Mutating a minibinder against a flavodoxin-like domain

The site on this bacterial flavodoxin-like domain-containing protein posed a mixed chemical problem. Exposed aromatic and aliphatic side chains lay among glycine-bearing loops and positively charged residues, so a binder had to cover nonpolar surface without stranding polar groups. No binding was measured for this work, and every structure and outcome was computed.

Target sequence: MKKILITYYSRTATTKKVAEILAEKLGADIEEIKDTVDRKGAKGYLISGRDATLRKLTVLEKSEKNLQDYDLAIIGTPIWSWNMSVPVRTYLHDHKGEFPEVAFFCTMGGSGDERAFREMGEIIGKQPVATLTLKTVEVVKNLAGERIDEFVGELN

Starting binder sequence: MSSSSSSESEEMERRLRKEAKETLKLLEKLLEKAKENGSAEERRIVETIYYDFMYNNDQVYFLKQQ

Modelled complex:
Amino acid sequence: MKKILITYYSRTATTKKVAEILAEKLGADIEEIKDTVDRKGAKGYLISGRDATLRKLTVLEKSEKNLQDYDLAIIGTPIWSWNMSVPVRTYLHDHKGEFPEVAFFCTMGGSGDERAFREMGEIIGKQPVATLTLKTVEVVKNLAGERIDEFVGELN
Amino acid sequence: MSSSSSSESEEMERRLRKEAKETLKLLEKLLEKAKENGSAEERRIVETIYYDFMYNNDQVYFLKQQ
């Protein structure tokens, strides 16, 4: 049995919802990437947009799970400024060299998933075995089940 | 284990719509201030955030009727 860790960052809980569904379907362990910067609410949106525009990194709380204990890491991010979120970028840099096989997923409003997945792979030096892109509206309205099942099937 | 119900979906949408309204109001104020008194760099940053919000952000979909 493949041992799977799902790590994700989520500001408004849509990426979290996807991560939780995946963890249940895959029997995976799950861990939230926790930022020391408060990004909640309208002010948090602006701080997040500023940080992404300036290409800043952040400071994360210490991870509790050890990536070396897993056969597959699935990393989930919301799309900010047509790319991965600042906390996910920081997480990938902080753990470079520690990743097993990877897969990626994102939640987005418009576009940016392809650039995000490419840059995520470049940071860690690995190509993902599968990717999943979901629109936020699909997640909120529970319209993503078929695409989630297809992604899960690709990981078997 | 965890499942989303119709009422949970409606609550999530309501929260996202409320935050989107608050965010847009704040962005419009910041954009006005940046155009009036901001440095070129401040204007660029605020405009980038505004365009990302209006054209690429999840939350704006919940403000639109279409």

The 66-residue binder began with its first helix spanning target V140, T12, A42 and L46. Its second helix faced target Y45, R50 and W82, and its third lay against target T136. Each trial mutated the template, meaning the best design up to that point. All mutations below are in the binder.

In trial 1, binding was evaluated for S9N with E22D, which were predicted to hurt it. Binder S9, in the first helix, had hydrogen-bonded to the backbone of target V140, whereas the larger asparagine only grazed that area. Binder E13 also lost its salt bridge to target K141. Position 22 hardly reached target A42 with either acid, so the disturbance around position 9 seemed the likelier cause.

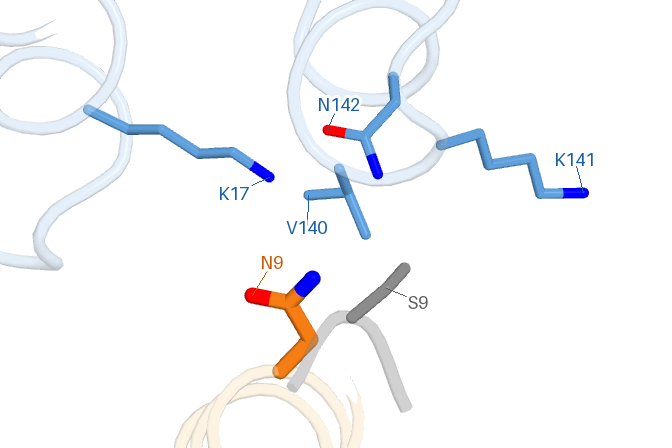
S9N near target K17, V140, K141 and N142, with the old side chain gray, the new one orange and target residues blue. Here and below, any dashes link polar atoms that lie close in one sampled model; the text follows the consensus of the predictions, so the two can differ.

Applied to the template in trial 2, S4N, L30V and V46M favored binding in the prediction. Shortening binder residue 30 nearly removed its contact with target L46, but the new methionine reached that leucine from the second helix, where valine had made no lasting contact. A long, flexible, nonpolar side chain plausibly suited this exposed patch, although its contribution was not isolated. Residue 4 stayed clear of the target, while the backbone of binder S5 gained a hydrogen bond to target N142. This variant became the template.

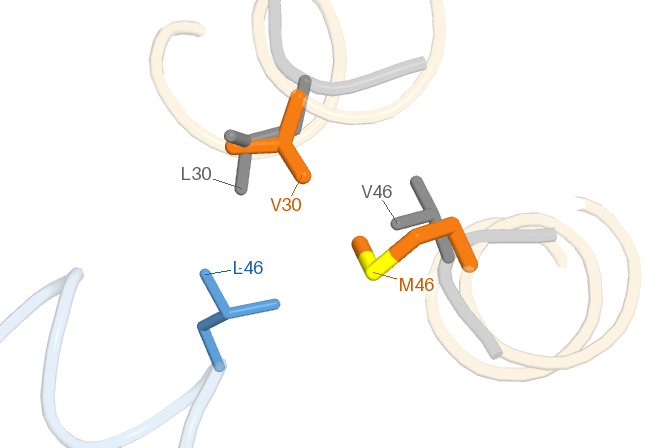
L30V and V46M beside target L46.

According to the model, D52S with D58S, in trial 3, likely had little effect on binding. Serine at binder position 52 still rested against target W82. At position 58, in the third helix, it gave up the aspartate's packing on target G109 and T136 and its hydrogen bonds to T136. New contacts from binder L27, Y55 and N56 may have compensated. The template was kept.

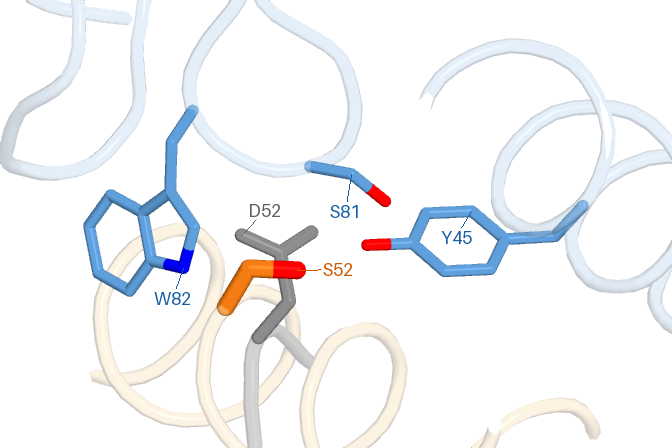
D52S with target Y45, S81 and W82.

In trial 4, L16Q, I49L and N57Q left the design a much weaker predicted binder. Glutamine at binder position 16 largely lost the leucine's packing on target T12. L49 kept the contacts with target G49 and R50 and added target L46, while Q57 traded a hydrogen bond to target Y45 for one to the backbone of target I79. The loss at position 16 was one possible cause, but the three mutations could not be separated.

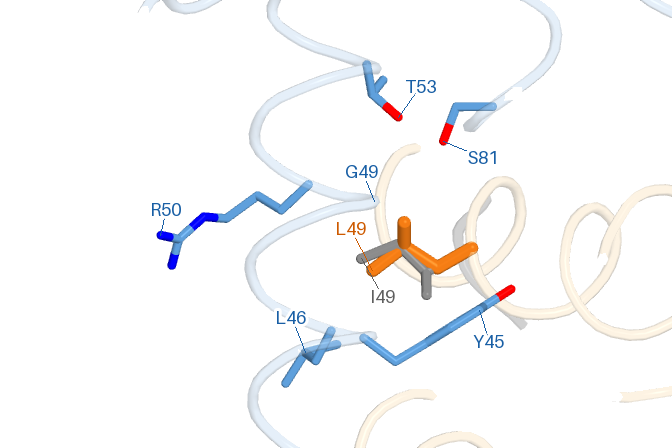
I49L among target Y45, L46, G49, R50, T53 and S81.

The complex carrying M12Q and I49V, in trial 5, was predicted to bind less tightly than the template. Binder M12 had covered target A13 and V140, small nonpolar side chains well matched to methionine, and glutamine held neither. The nearby polar links from binder S5, S9 and E13 disappeared as well. The shorter V49 retained target G49 but no longer reached R50.

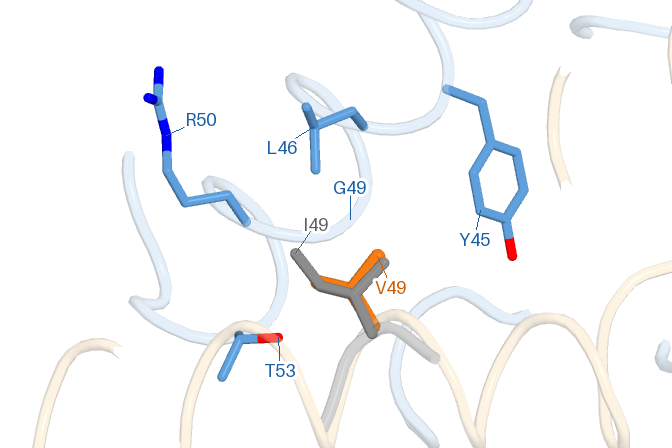
I49V facing target Y45, L46, G49, R50 and T53.

With L16H, I49H and N56R swapped in for trial 6, the binder ended up far weaker in the prediction. The original residues had touched target T12, G49 and R50, and W82, G110 and S111, respectively. The variant could not be placed on the target reliably, so its contacts were unknown. Putting polar rings in place of two aliphatic side chains, and a long cation in the binder's loop, may have disrupted several patches at once.

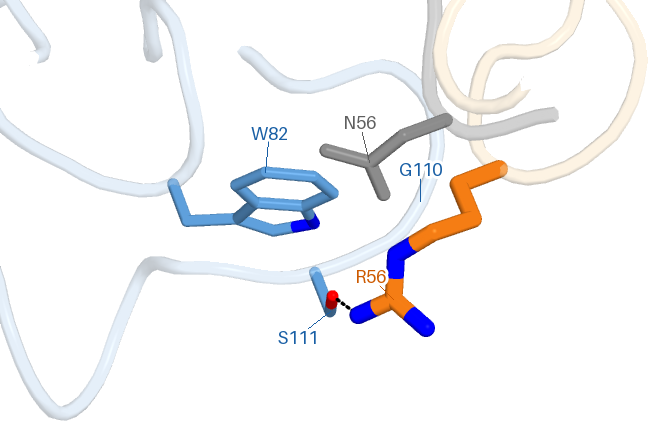
N56R with target W82, G110 and S111.

Binding was evaluated in trial 7 for L16M, L26Q and Y61N, which together were predicted to hurt it badly. Binder residue 16 moved from target T12 to T136. Q26 kept target A42 and L46 but lost K43, and N61 abandoned the tyrosine's packing on target V137 and K141. Two large side chains had become polar amides, which probably covered these surfaces less well.

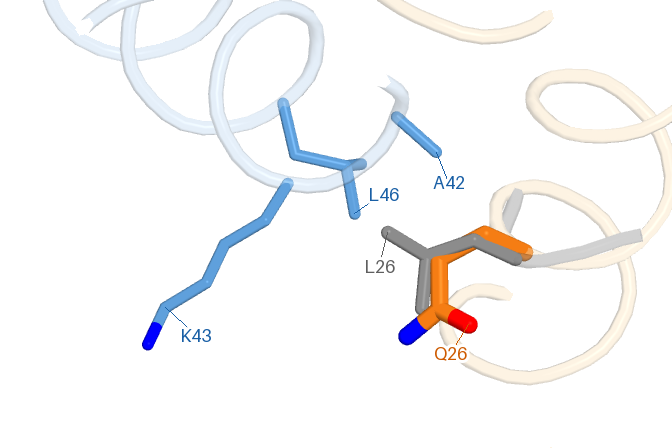
L26Q beside target A42, K43 and L46.

Applied to the template in trial 8, S9E and E19R strongly disfavored modelled binding. Binder E9 formed a salt bridge with target K141 in place of the serine's hydrogen bond to V140. Reversing the charge at binder position 19 removed the salt bridge to target R11 and the packing on G41, leaving arginine just brushing T12. Repulsion from target R11 was a reasonable explanation, and the new ion pair did not rescue the variant.

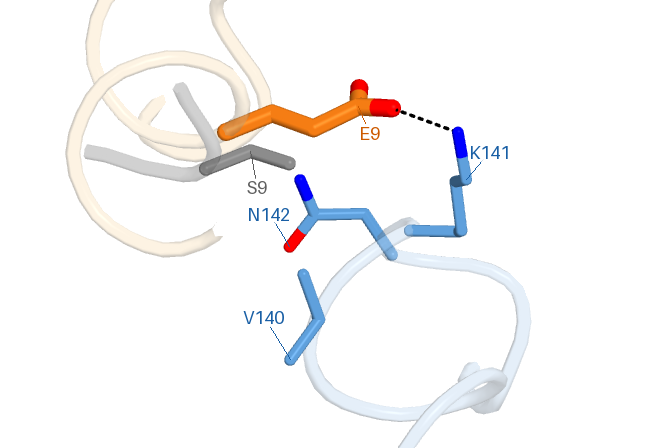
S9E near target V140, K141 and N142.

The model indicated that D52S, F53L and F62E, in trial 9, likely diminished binding greatly. Binder residues 52 and 53 still met target W82 and Y45, but E62 lost the phenylalanine's contact with target V140, a poor partner for a carboxylate. The binder's E13 salt bridge and D58 hydrogen bond went too. Since D52S had been tolerated in trial 3, suspicion fell on the two lost aromatic rings.

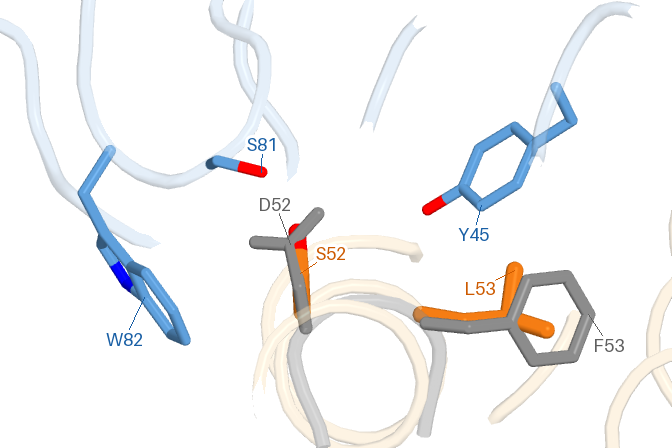
D52S and F53L against target Y45, S81 and W82.

In trial 10, S9T, E13F and D52I made for a far weaker binder, as computed. Binder T9 preserved the hydrogen bond to target V140 and added one to N142, and I52 packed on target S81 as well as W82. F13, however, could not replace the glutamate's salt bridge to target K141 and scarcely met V140. That lost charge pairing may have mattered, though the local contacts did not fully explain so large a drop.

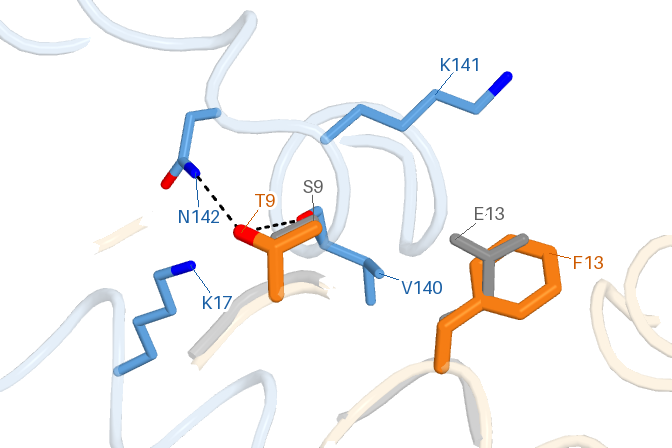
S9T and E13F with target K17, V140, K141 and N142.

The complex with the S9D and E13D variant, in trial 11, was expected to bind less tightly than the template. Neither aspartate held a steady contact, so the links to target V140 and K141 were gone, and binder M12 came away from target A13 and V140. Keeping the negative charge at position 13 was apparently insufficient, perhaps because aspartate is a carbon shorter than glutamate.

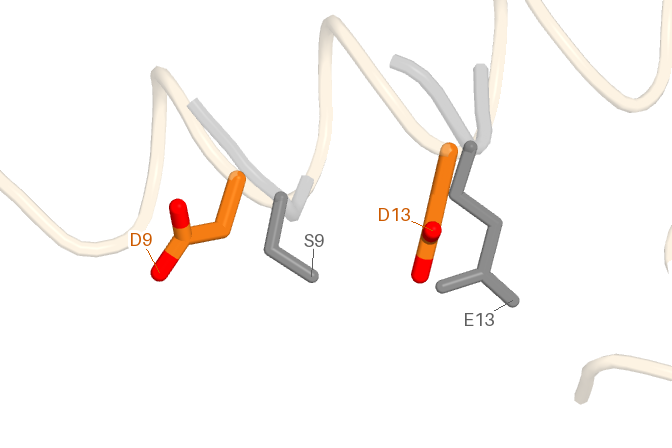
S9D and E13D, with the old binder laid onto the new pose and no target residue close enough to be drawn.

Swapping in T48L, I49W and F62W for trial 12 gave a much weaker predicted binder. Binder residue 48 left target T53, which instead hydrogen-bonded to W49, and W62 reached target V137 in addition to V140. Despite these gains, binder I45 lost target R50 and binder M46 lost target L46. The added bulk may have kept the second helix from seating closely.

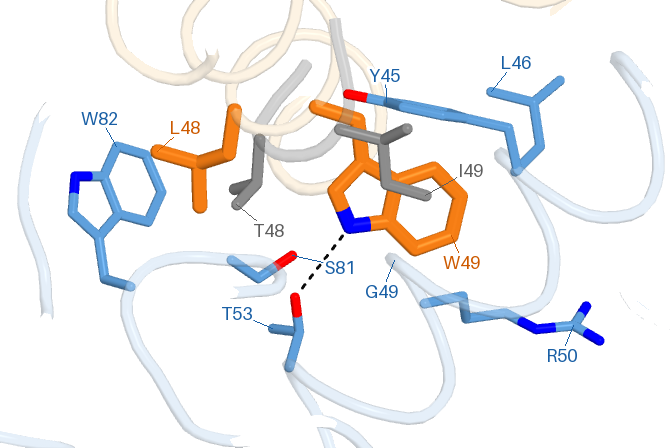
I49W and T48L among target Y45, L46, G49, R50, T53, S81 and W82.

For trial 13, binding was evaluated with L26I and Q59N, which hurt it in the model. Binder L26 had spanned target A42, K43 and L46, whereas isoleucine touched only A42. Residue 59 lost contacts that had been marginal anyway. Isoleucine is as nonpolar as leucine but branches nearer the backbone, so shape was the likelier issue.

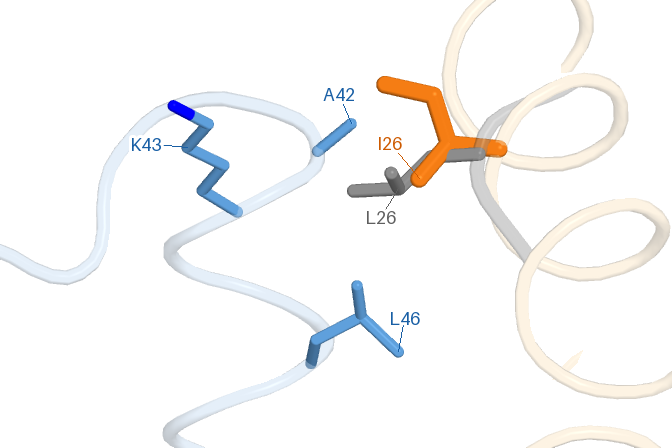
L26I beside target A42, K43 and L46.

Applied to the template in trial 14, I45V and N57P favored predicted binding. Binder V45 kept target R50 and exchanged L54 for T53. P57, at the start of the third helix, gave up the asparagine's hydrogen bond to target Y45 and packed on target G109 and G110, while binder N56 withdrew from G110 and W82. Proline often suits a helix's first turn, and its ring could lie close against glycines. Binder Y61 also gained a hydrogen bond to target K141. Neither mutation was tested alone, and both were carried forward in the new template.

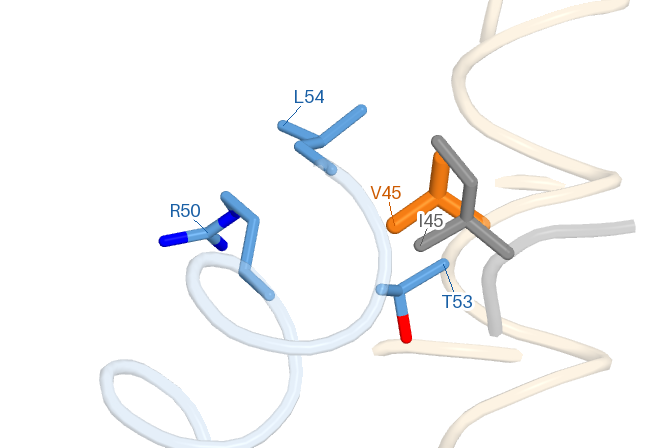
I45V with target R50, T53 and L54.

By the model's account, L26Y, N56Y and D58Y, in trial 15, likely diminished binding sharply. Binder Y26 kept the leucine's partners, and Y56 packed on target W82 and G109. Y58 lost the hydrogen bond to target T136, but a similar loss had been tolerated in trial 3. Crowding by the large rings seemed more plausible, since binder V45 and T48 both left target T53.

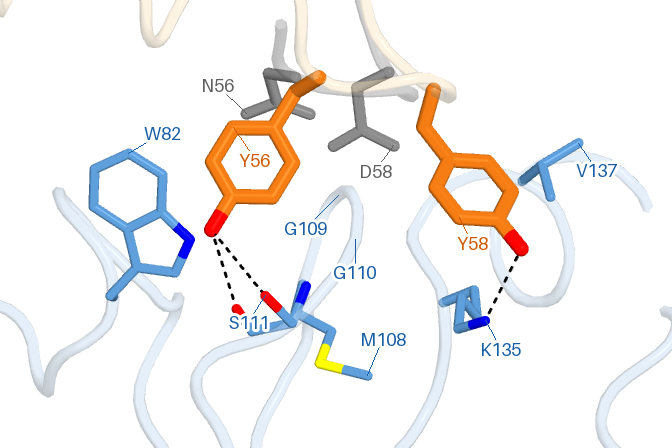
D58Y and N56Y near target W82, M108, G109, G110, S111 and V137.

In trial 16, I49V and Y55S left the design about an equally good binder in the prediction. Binder V49 again kept target G49 and lost R50. Binder Y55 had made no lasting contact, and serine only skimmed target W82. The template stayed unchanged, and the result suggested that M12Q had been the main liability in trial 5.

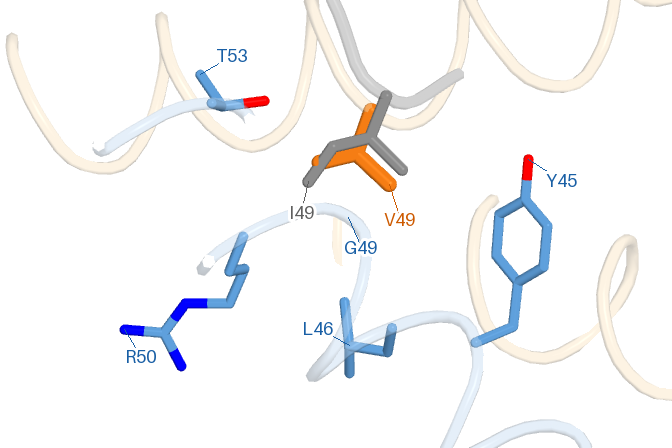
I49V opposite target Y45, L46, G49, R50 and T53.

The complex carrying M12Q and D52S, in trial 17, was computed to bind far less tightly than the template. Binder Q12 touched target V140 but lost A13, while S52 remained on target W82. Given the earlier tolerance of D52S, this again pointed to a preference for methionine over an amide at position 12, though the contacts did not account for the size of the effect.

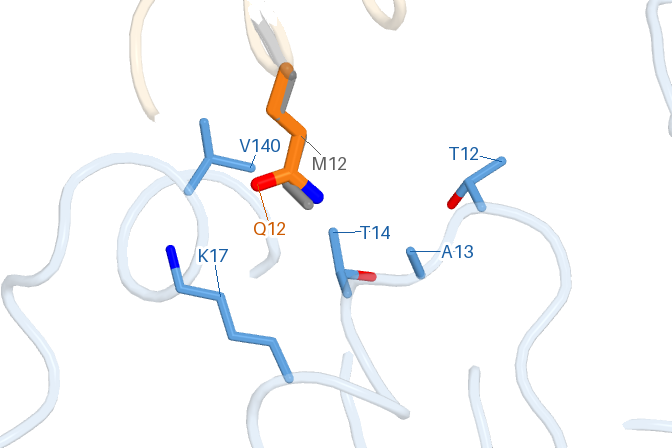
M12Q near target T12, A13, T14, K17 and V140.

The best design overall came from trial 14 and carried S4N, L30V, I45V, V46M and N57P. It had a confidently modelled interface and was predicted to bind far better than the start.

Final binder sequence: MSSNSSSESEEMERRLRKEAKETLKLLEKVLEKAKENGSAEERRVMETIYYDFMYNPDQVYFLKQQ

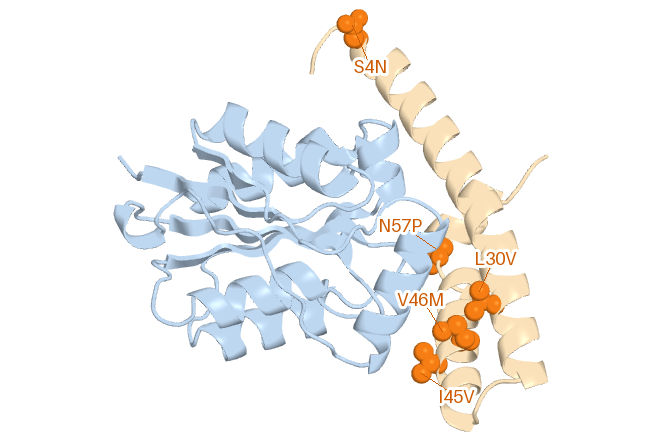
The whole final complex, with the target pale blue, the binder pale orange and side chains that differ from the start as orange spheres.

Taken together, the predictions favored a first helix with nonpolar M12 on target A13 and V140, L16 on target T12, and L26 across target A42, K43 and L46. Its preferred polar residues were a small serine at 9 for the target V140 backbone and glutamates at 13 and 19 for target K141 and R11. In the second helix, the favored designs had methionine at 46 reaching target L46, modest aliphatic residues at 45 and 49 along target G49, R50 and T53, and F53 on target Y45. In the third, they had proline at 57 against the target's glycine loop and aromatics at 61 and 62. Binder positions 52, 55 and 58 accepted serine in some combinations.

Because mutations came in groups, these assignments remained inferences. The predictions argued against polar replacements at nonpolar contacts, against shortening or reversing the salt-bridging glutamates, and against large rings where the binder already lay close to the target.